The target is an ABM domain-containing protein from Nocardioidaceae.

Target sequence: MRVSGDPRAVEAFDAATLQGVADRGKAAGAIRHRFFTNGGEVLVIDEWPDRESFQAFFESETDIANVMAAAGATSPPTIEFWDRMDVSESINWD

Starting binder sequence: SNNLDRKAPVEVGGKTYQLNAAELTDRAIKTKSPADKQRYIDALQVLRDEYRALGDSVSAMIVRIGIQMAEIQ

Predicted complex (target, then binder):
């Protein structure tokens, strides 16, 4: 998920709300949840067991719009779905 | 799913526009007119419902976020 917005506003956003979103995502089956920036955008990279689990979580989650508004976003997010490649574990580390 | 190119009609300031979800969201957030904000939100609801009717649940979900963002501001 990519959002045009201020990464510092996201970092300073209410920690309890961000933790709540993350905890609900994990309970819904999220495998990984990471935030990145290029200075003018926020990129969230998740791993989910399937697209359906992500869609069910994201449809139910109401706090995402609050975080995006705090980041100064003026458009809906960009969301892309990628399949995990079957690359050996010795190349693909955490 | 991020090529939300469908447009909805909206009448603002005596002009009719055909705008997509990103354009409607941006205008809904930036307008200082509560009446115009609601017109942009109503058009977003039309797009959300159209995407739902097409079975494009991801696009409908993205439009819902645009509506929520506009309602916050």
């Amino acid at each position: 998920m990519r959002v045009s917005g201020d990464p510092r506003a996201v970092e300073a956003f209410d920690a309890a709300t961000l933790q709540g979103v993350a905890d609900r995502g994990k309970a819904a089956g999220a495998i990984r949840h990471r935030f990145f920036t290029n200075g003018g955008e926020v990129l969230v990279i998740d791993e989910w067991p399937d697209r359906e689990s992500f869609q069910a979580f994201f449809e139910s989650e109401t706090d995402i719009a609050n975080v995006m508004a705090a980041a100064g976003a003026t458009s809906p997010p960009t969301i892309e779905f990628w399949d995990r490649m079957d690359v050996s574990e010795s190349i693909n580390w955490d | 799913s991020n090529n939300l190119d469908r447009k909805a009609p909206v009448e603002v300031g005596g002009k009719t526009y055909q705008l997509n979800a990103a354009e409607l969201t941006d205008r809904a957030i930036k307008t200082k007119s509560p009446a115009d904000k609601q017109r942009y939100i109503d058009a977003l609801q039309v797009l959300r419902d159209e995407y739902r009717a097409l079975g494009d649940s991801v696009s409908a979900m993205i439009v819902r976020i645009g509506i929520q963002m506009a309602e916050i501001q």

All structures and binding effects described here were computed rather than measured.

## Step 1: Helices 1 and 3

The binder substitutions T25->N/I65->V/M69->F/I72->V reduced predicted affinity relative to the starting design. N25 formed hydrogen bonds with target T74 and S75, and F69 reached the target's P76 and P77. However, the shorter V65 lost target M68, and V72 only grazed the surface. Thinner hydrophobic packing may have outweighed the gains.

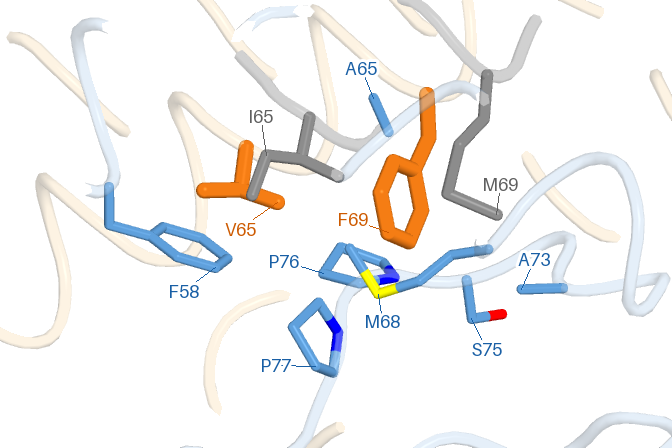
M69->F and I65->V near target F58, M68, P76 and P77, with old side chains gray, new ones orange and target residues blue. Here and below, any dashes link polar atoms that lie close in one sampled model; the text goes by what most predictions agree on, which may be fewer bonds.

## Step 2: Helix 1 and the termini

Predicted affinity decreased with N2->F/I29->A/K30->R/Q73->R. Binder N2 had hydrogen-bonded to the backbone of target I79, while I29 and K30 had rested against target T74. The variant could not be placed reliably, leaving the cause unresolved.

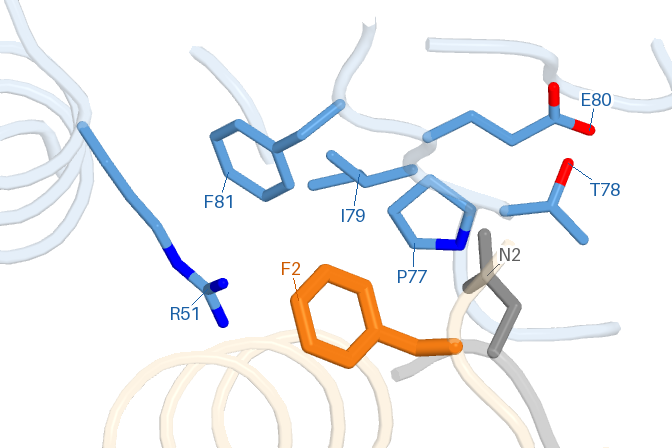
N2->F near target T78, I79 and F81.

## Step 3: Helices 2 and 3

R48->H/V58->S/R64->S/G66->L was expected to enhance affinity and became the best design so far. Binder H48 packed against target E59 and hydrogen-bonded to it, where arginine had made no stable contact. S58 traded target Q55 for I79 while keeping F81, and L66 covered target P76, which glycine had scarcely reached. S64 gave up a hydrogen bond to the target's F58 backbone. The gain belonged to the set as a whole.

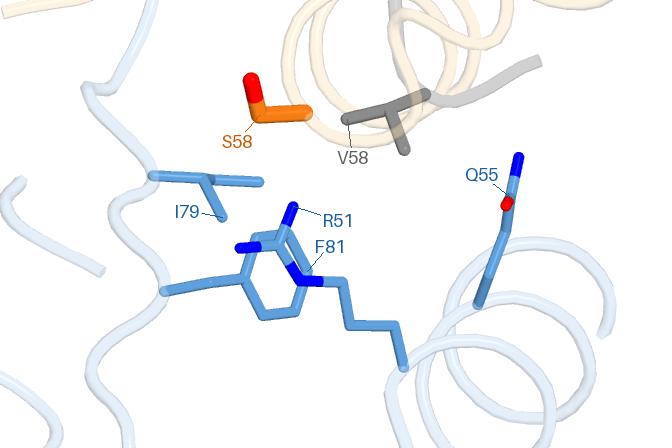
V58->S near target Q55, I79 and F81.

## Step 4: Loop position 32

K32->T left predicted affinity essentially unchanged and was not retained. Neither side chain at this binder position made lasting contact with the target.

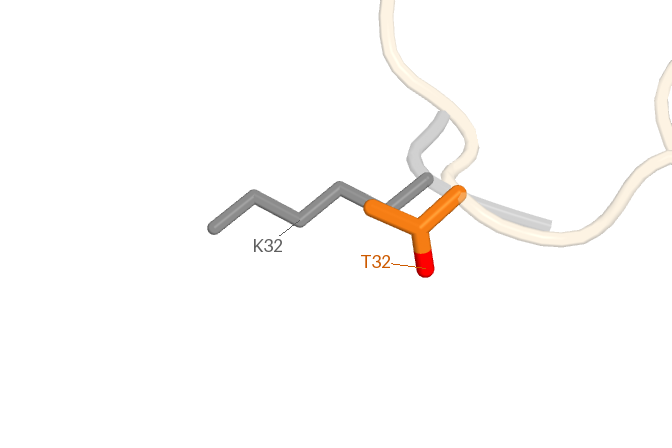
K32->T, with no target residue close enough to be drawn.

## Step 5: Position 52

With R52->N, predicted affinity increased, and the substitution was carried forward. The binder exchanged a salt bridge to target E59 for a hydrogen bond to target Q55. A short amide may have cost less to immobilize than a flexible arginine, particularly with binder H48 already engaging E59.

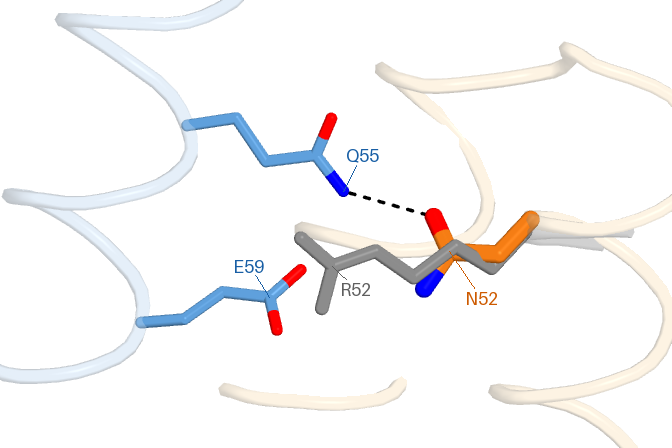
R52->N near target Q55 and E59.

## Step 6: Positions 2 and 69

N2->W/M69->V was expected to reduce affinity sharply against the new best design. Binder W2 lay against target P76, abandoning asparagine's hydrogen bond and packing at I79. V69 lost methionine's contacts with target A65 and M68, probably for lack of reach.

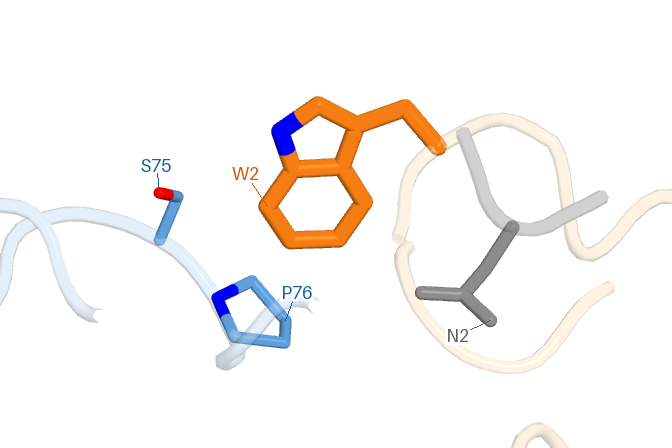
N2->W near target S75 and P76, with the old binder laid onto the new pose.

## Step 7: Positions 58 and 68

A large decrease in predicted affinity followed S58->N/Q68->L. Binder S58 had fitted against target I79 and F81, whereas Q68 had skimmed a partly acidic edge including target E59 and E61. Crowding at the first site or lost polarity at the second was plausible, but no dependable pose emerged to distinguish them.

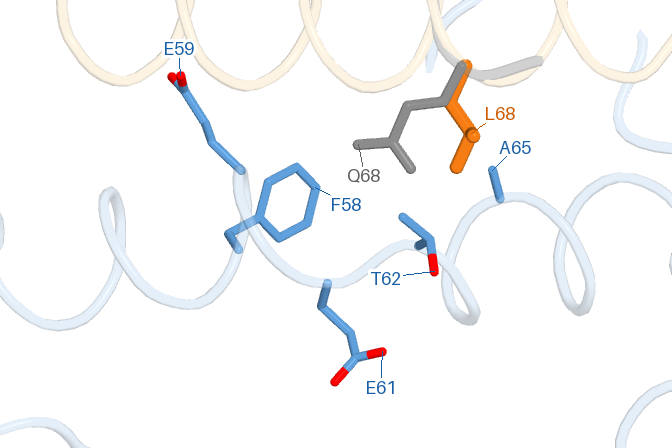
Q68->L near target E59, E61 and T62, with the variant laid onto the earlier design's pose.

## Step 8: Position 2

N2->T lowered predicted affinity. Threonine retained only a glancing contact with target I79 and lost the hydrogen bond to its backbone. Binder S58 took up bonding to that backbone but left target F81. Asparagine's longer reach apparently suited this site better.

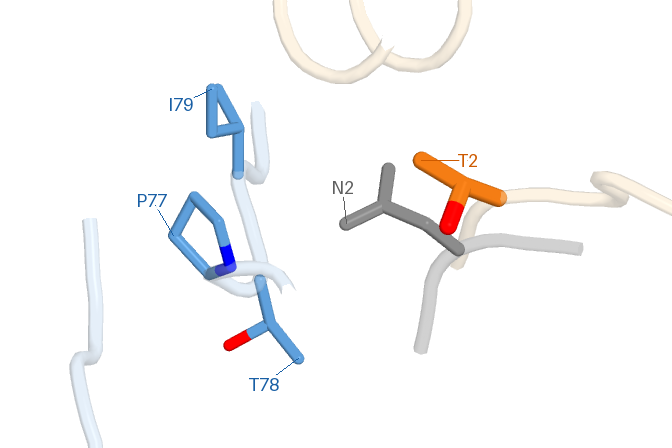
N2->T near target P77, T78 and I79.

## Step 9: Position 61

Predicted affinity fell steeply with M61->E. Binder M61 had nestled among target F54, Q55, F58, I79 and F81, a largely hydrophobic patch. The variant had no reliable pose, consistent with the cost of burying a carboxylate among nonpolar groups and near target E59.

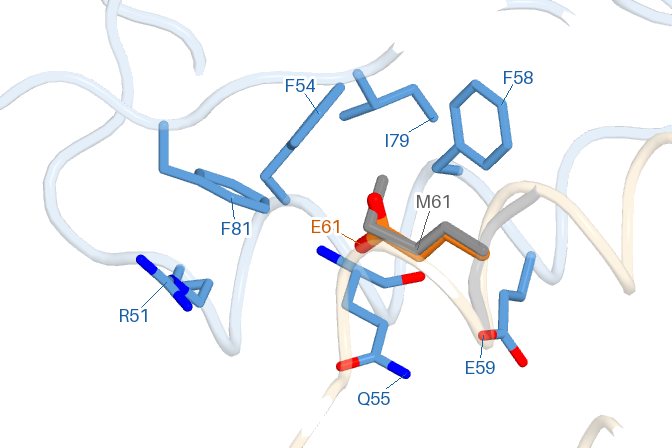
M61->E near target F54, F58, I79 and F81, with the variant laid onto the earlier design's pose.

## Step 10: The C terminus

Q73->L was expected to reduce affinity greatly. The binder's terminal glutamine had only brushed target A69, and the variant could not be positioned with confidence. So marginal a contact did not explain the loss.

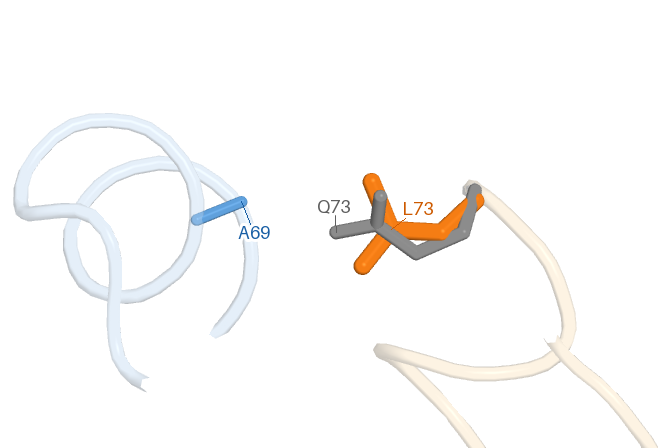
Q73->L near target A69, with the variant laid onto the earlier design's pose.

## Step 11: Positions 60 and 62

For A60->S/I62->N, predicted affinity decreased. Binder S60 added hydrogen bonds to target Q55 and E59, and N62 bonded to the target's P77 backbone. Yet isoleucine's packing on target I79 disappeared, as did that of binder N2 and S58. The polar gains seemingly could not repay the loss of nonpolar cover.

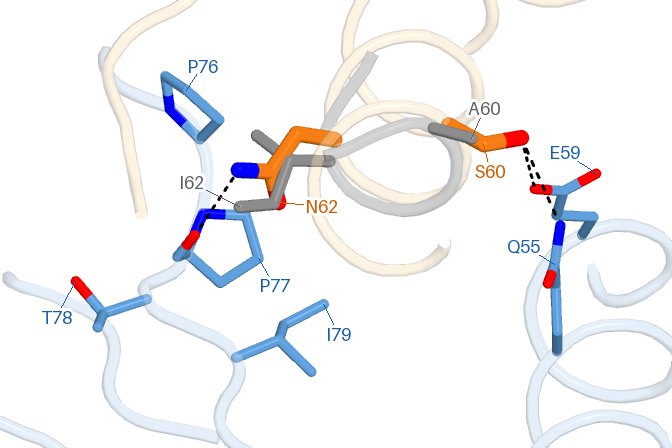
I62->N and A60->S near target Q55, E59, P77 and I79.

## Step 12: Positions 1, 22, 62 and 68

S1->Y/A22->I/I62->N/Q68->V caused a large drop in predicted affinity. The backbone of binder Y1 bonded to target T78, I22 packed against target P76, and V68 met target T62 and A65. As in step 11, however, binder N62 and N2 both lost target I79, suggesting a shared weakness.

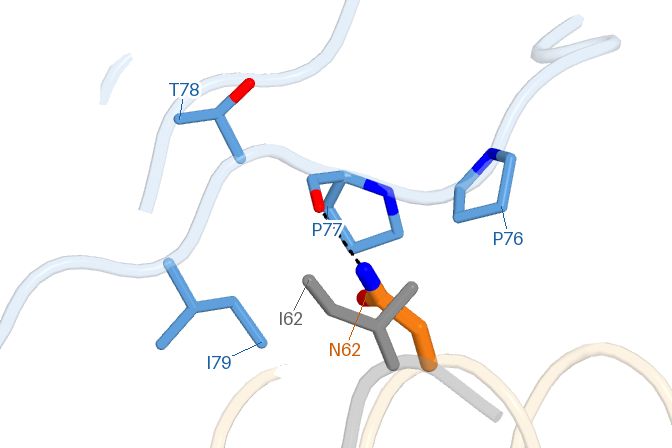
I62->N near target P76, P77 and I79.

## Step 13: Positions 52, 57, 65 and 68

N52->R/S57->T/I65->P/Q68->R was expected to reduce affinity substantially. Binder R52 regained its salt bridge to target E59 and R68 met target T62, but positions 52 and 57 lost their hydrogen bonds to target Q55. Binder I65 had spanned target F58, I64, A65, M68 and P77; proline kept only F58 and may also have distorted helix 3.

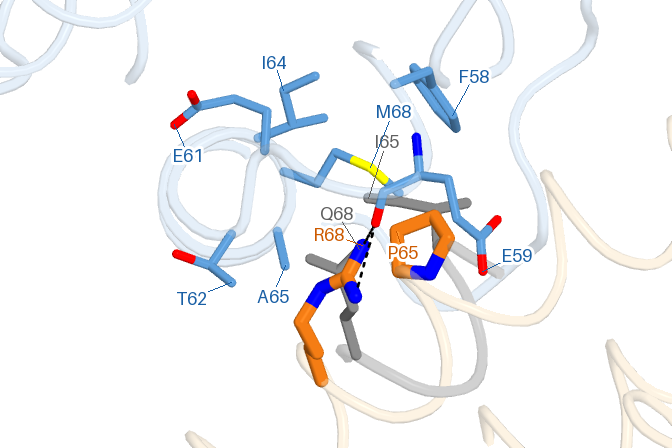
I65->P and Q68->R near target F58, T62, A65 and M68.

## Step 14: Position 48

The reversion H48->R decreased predicted affinity. Arginine made no persistent contact where histidine had packed against and hydrogen-bonded to target E59, and binder S57 lost its bond to target Q55. This isolated one substitution from step 3 and suggested that fit at E59 mattered more than positive charge.

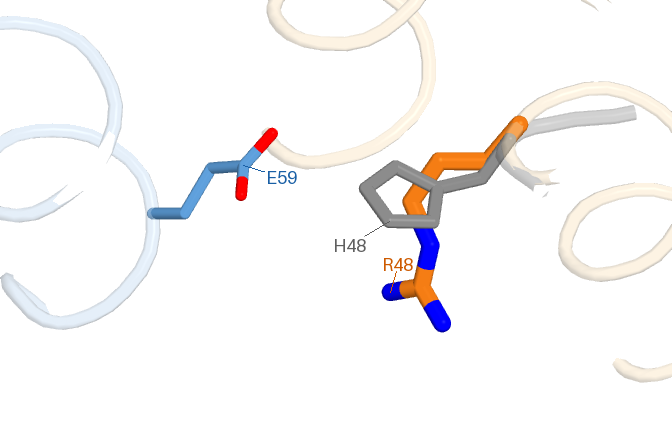
H48->R near target E59.

## Step 15: Positions 22 and 72

Predicted affinity declined with A22->M/I72->T. Binder M22 reached target P76, but L66 lost that same contact. The smaller, more polar T72 no longer held against target A65, and binder I65 lost target I64 and P77, suggesting looser packing along helix 3.

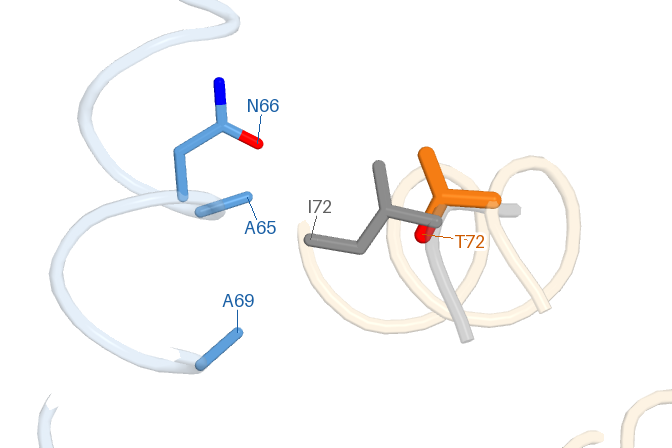
I72->T near target A65, N66 and A69.

## Step 16: Positions 2, 60, 61 and 68

N2->H/A60->Y/M61->Y/Q68->R markedly reduced predicted affinity. Binder Y60 and Y61 hydrogen-bonded to target E59 and Q55, respectively, and R68 met target A65. However, H2 and Y61 both lost target I79, and the hydrogen bonds from binder H48 and N52 vanished. The bulky rings may have displaced those polar contacts.

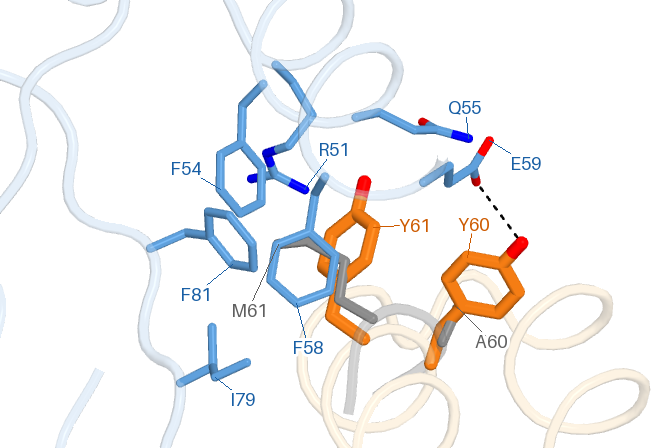
M61->Y and A60->Y near target F54, Q55, F58 and E59.

## Step 17: Positions 1 and 22

S1->E/A22->N was expected to reduce affinity. Like their predecessors, binder E1 and N22 only grazed target E80 and P76, respectively. Repulsion between the glutamates was possible, as was an indirect effect, since binder N2 lost its packing on target I79 and M69 lost target M68.

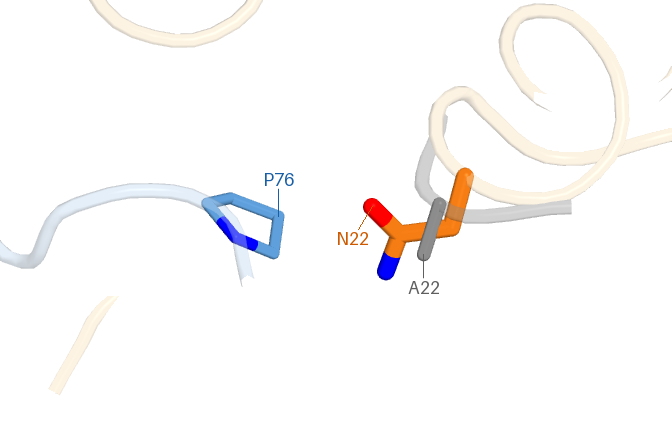
A22->N near target P76.

## Step 18: Positions 60 and 68

With A60->N/Q68->Y, predicted affinity decreased sharply. Binder N60 remained peripheral, while Y68 packed against target T62 and A65, which glutamine had only skimmed. As in step 16, binder H48 and N52 lost their hydrogen bonds to target E59 and Q55, perhaps because the larger side chains shifted the binder.

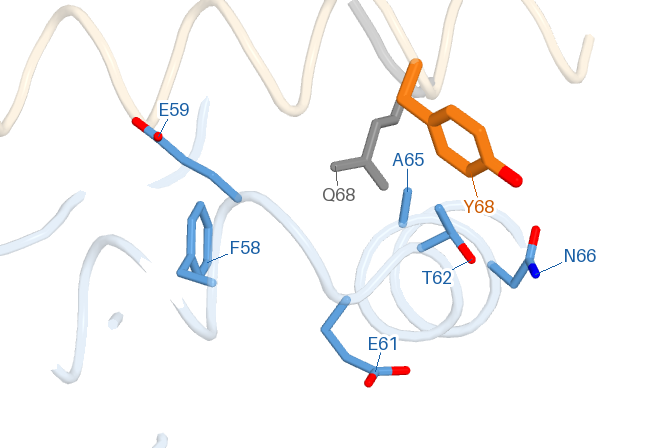
Q68->Y near target E59, T62 and A65.

## Step 19: Positions 25 and 63

T25->Y/V63->A was expected to enhance affinity and was retained. Neither original binder residue had a stable target contact; Y25 only brushed target A73, and A63 stayed clear. Binder A22 gained packing on target P76 and S57 on F81, while N2 lost its packing on I79. A subtle repositioning was possible, but the contacts offered no clear explanation.

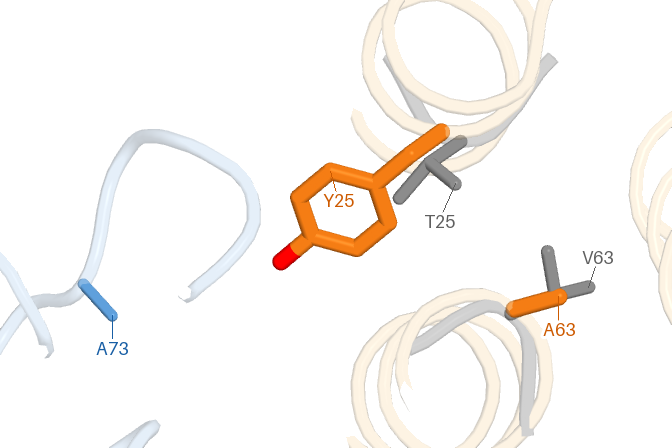
T25->Y and V63->A near target A73.

## The final design

The best design overall combined steps 3, 5 and 19, carrying T25->Y/R48->H/R52->N/V58->S/V63->A/R64->S/G66->L. Its interface was modelled with confidence, and its predicted affinity was far above that of the starting design.

Final binder sequence: SNNLDRKAPVEVGGKTYQLNAAELYDRAIKTKSPADKQRYIDALQVLHDEYNALGDSSSAMIASILIQMAEIQ

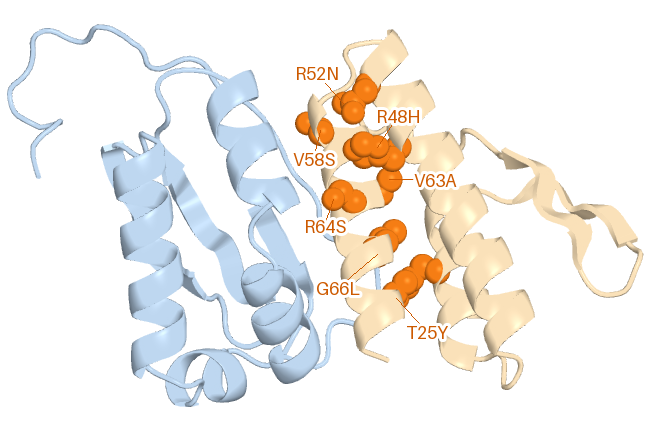
The final complex, with the target pale blue, the binder pale orange and side chains that differ from the start as orange spheres.

The predictions favored a hydrophobic face on binder helix 3. M61 lay against target F54, F58, I79 and F81; I62 against P77 and I79; and I65 against F58, I64, A65, M68 and P77. Binder L66 covered target P76, while M69 and I72 extended the packing around target A65. Beside this core, they favored compact polar side chains: binder H48 for target E59, N52 and S57 for target Q55, and a small S58 next to target I79 and F81. Asparagine was preferred to threonine at binder position 2, although it was not among the final design's stable contacts.

Single substitutions argued against arginine at binder positions 48 and 52, glutamate at 61 and leucine at 73. Less decisively, combined substitutions argued against asparagine at 62, smaller residues at 65, 69 and 72, enlarging position 60, and replacing Q68, which finally hydrogen-bonded to the target's E59 backbone. Added hydrogen bonds generally failed to raise predicted affinity when they came at the expense of the hydrophobic core.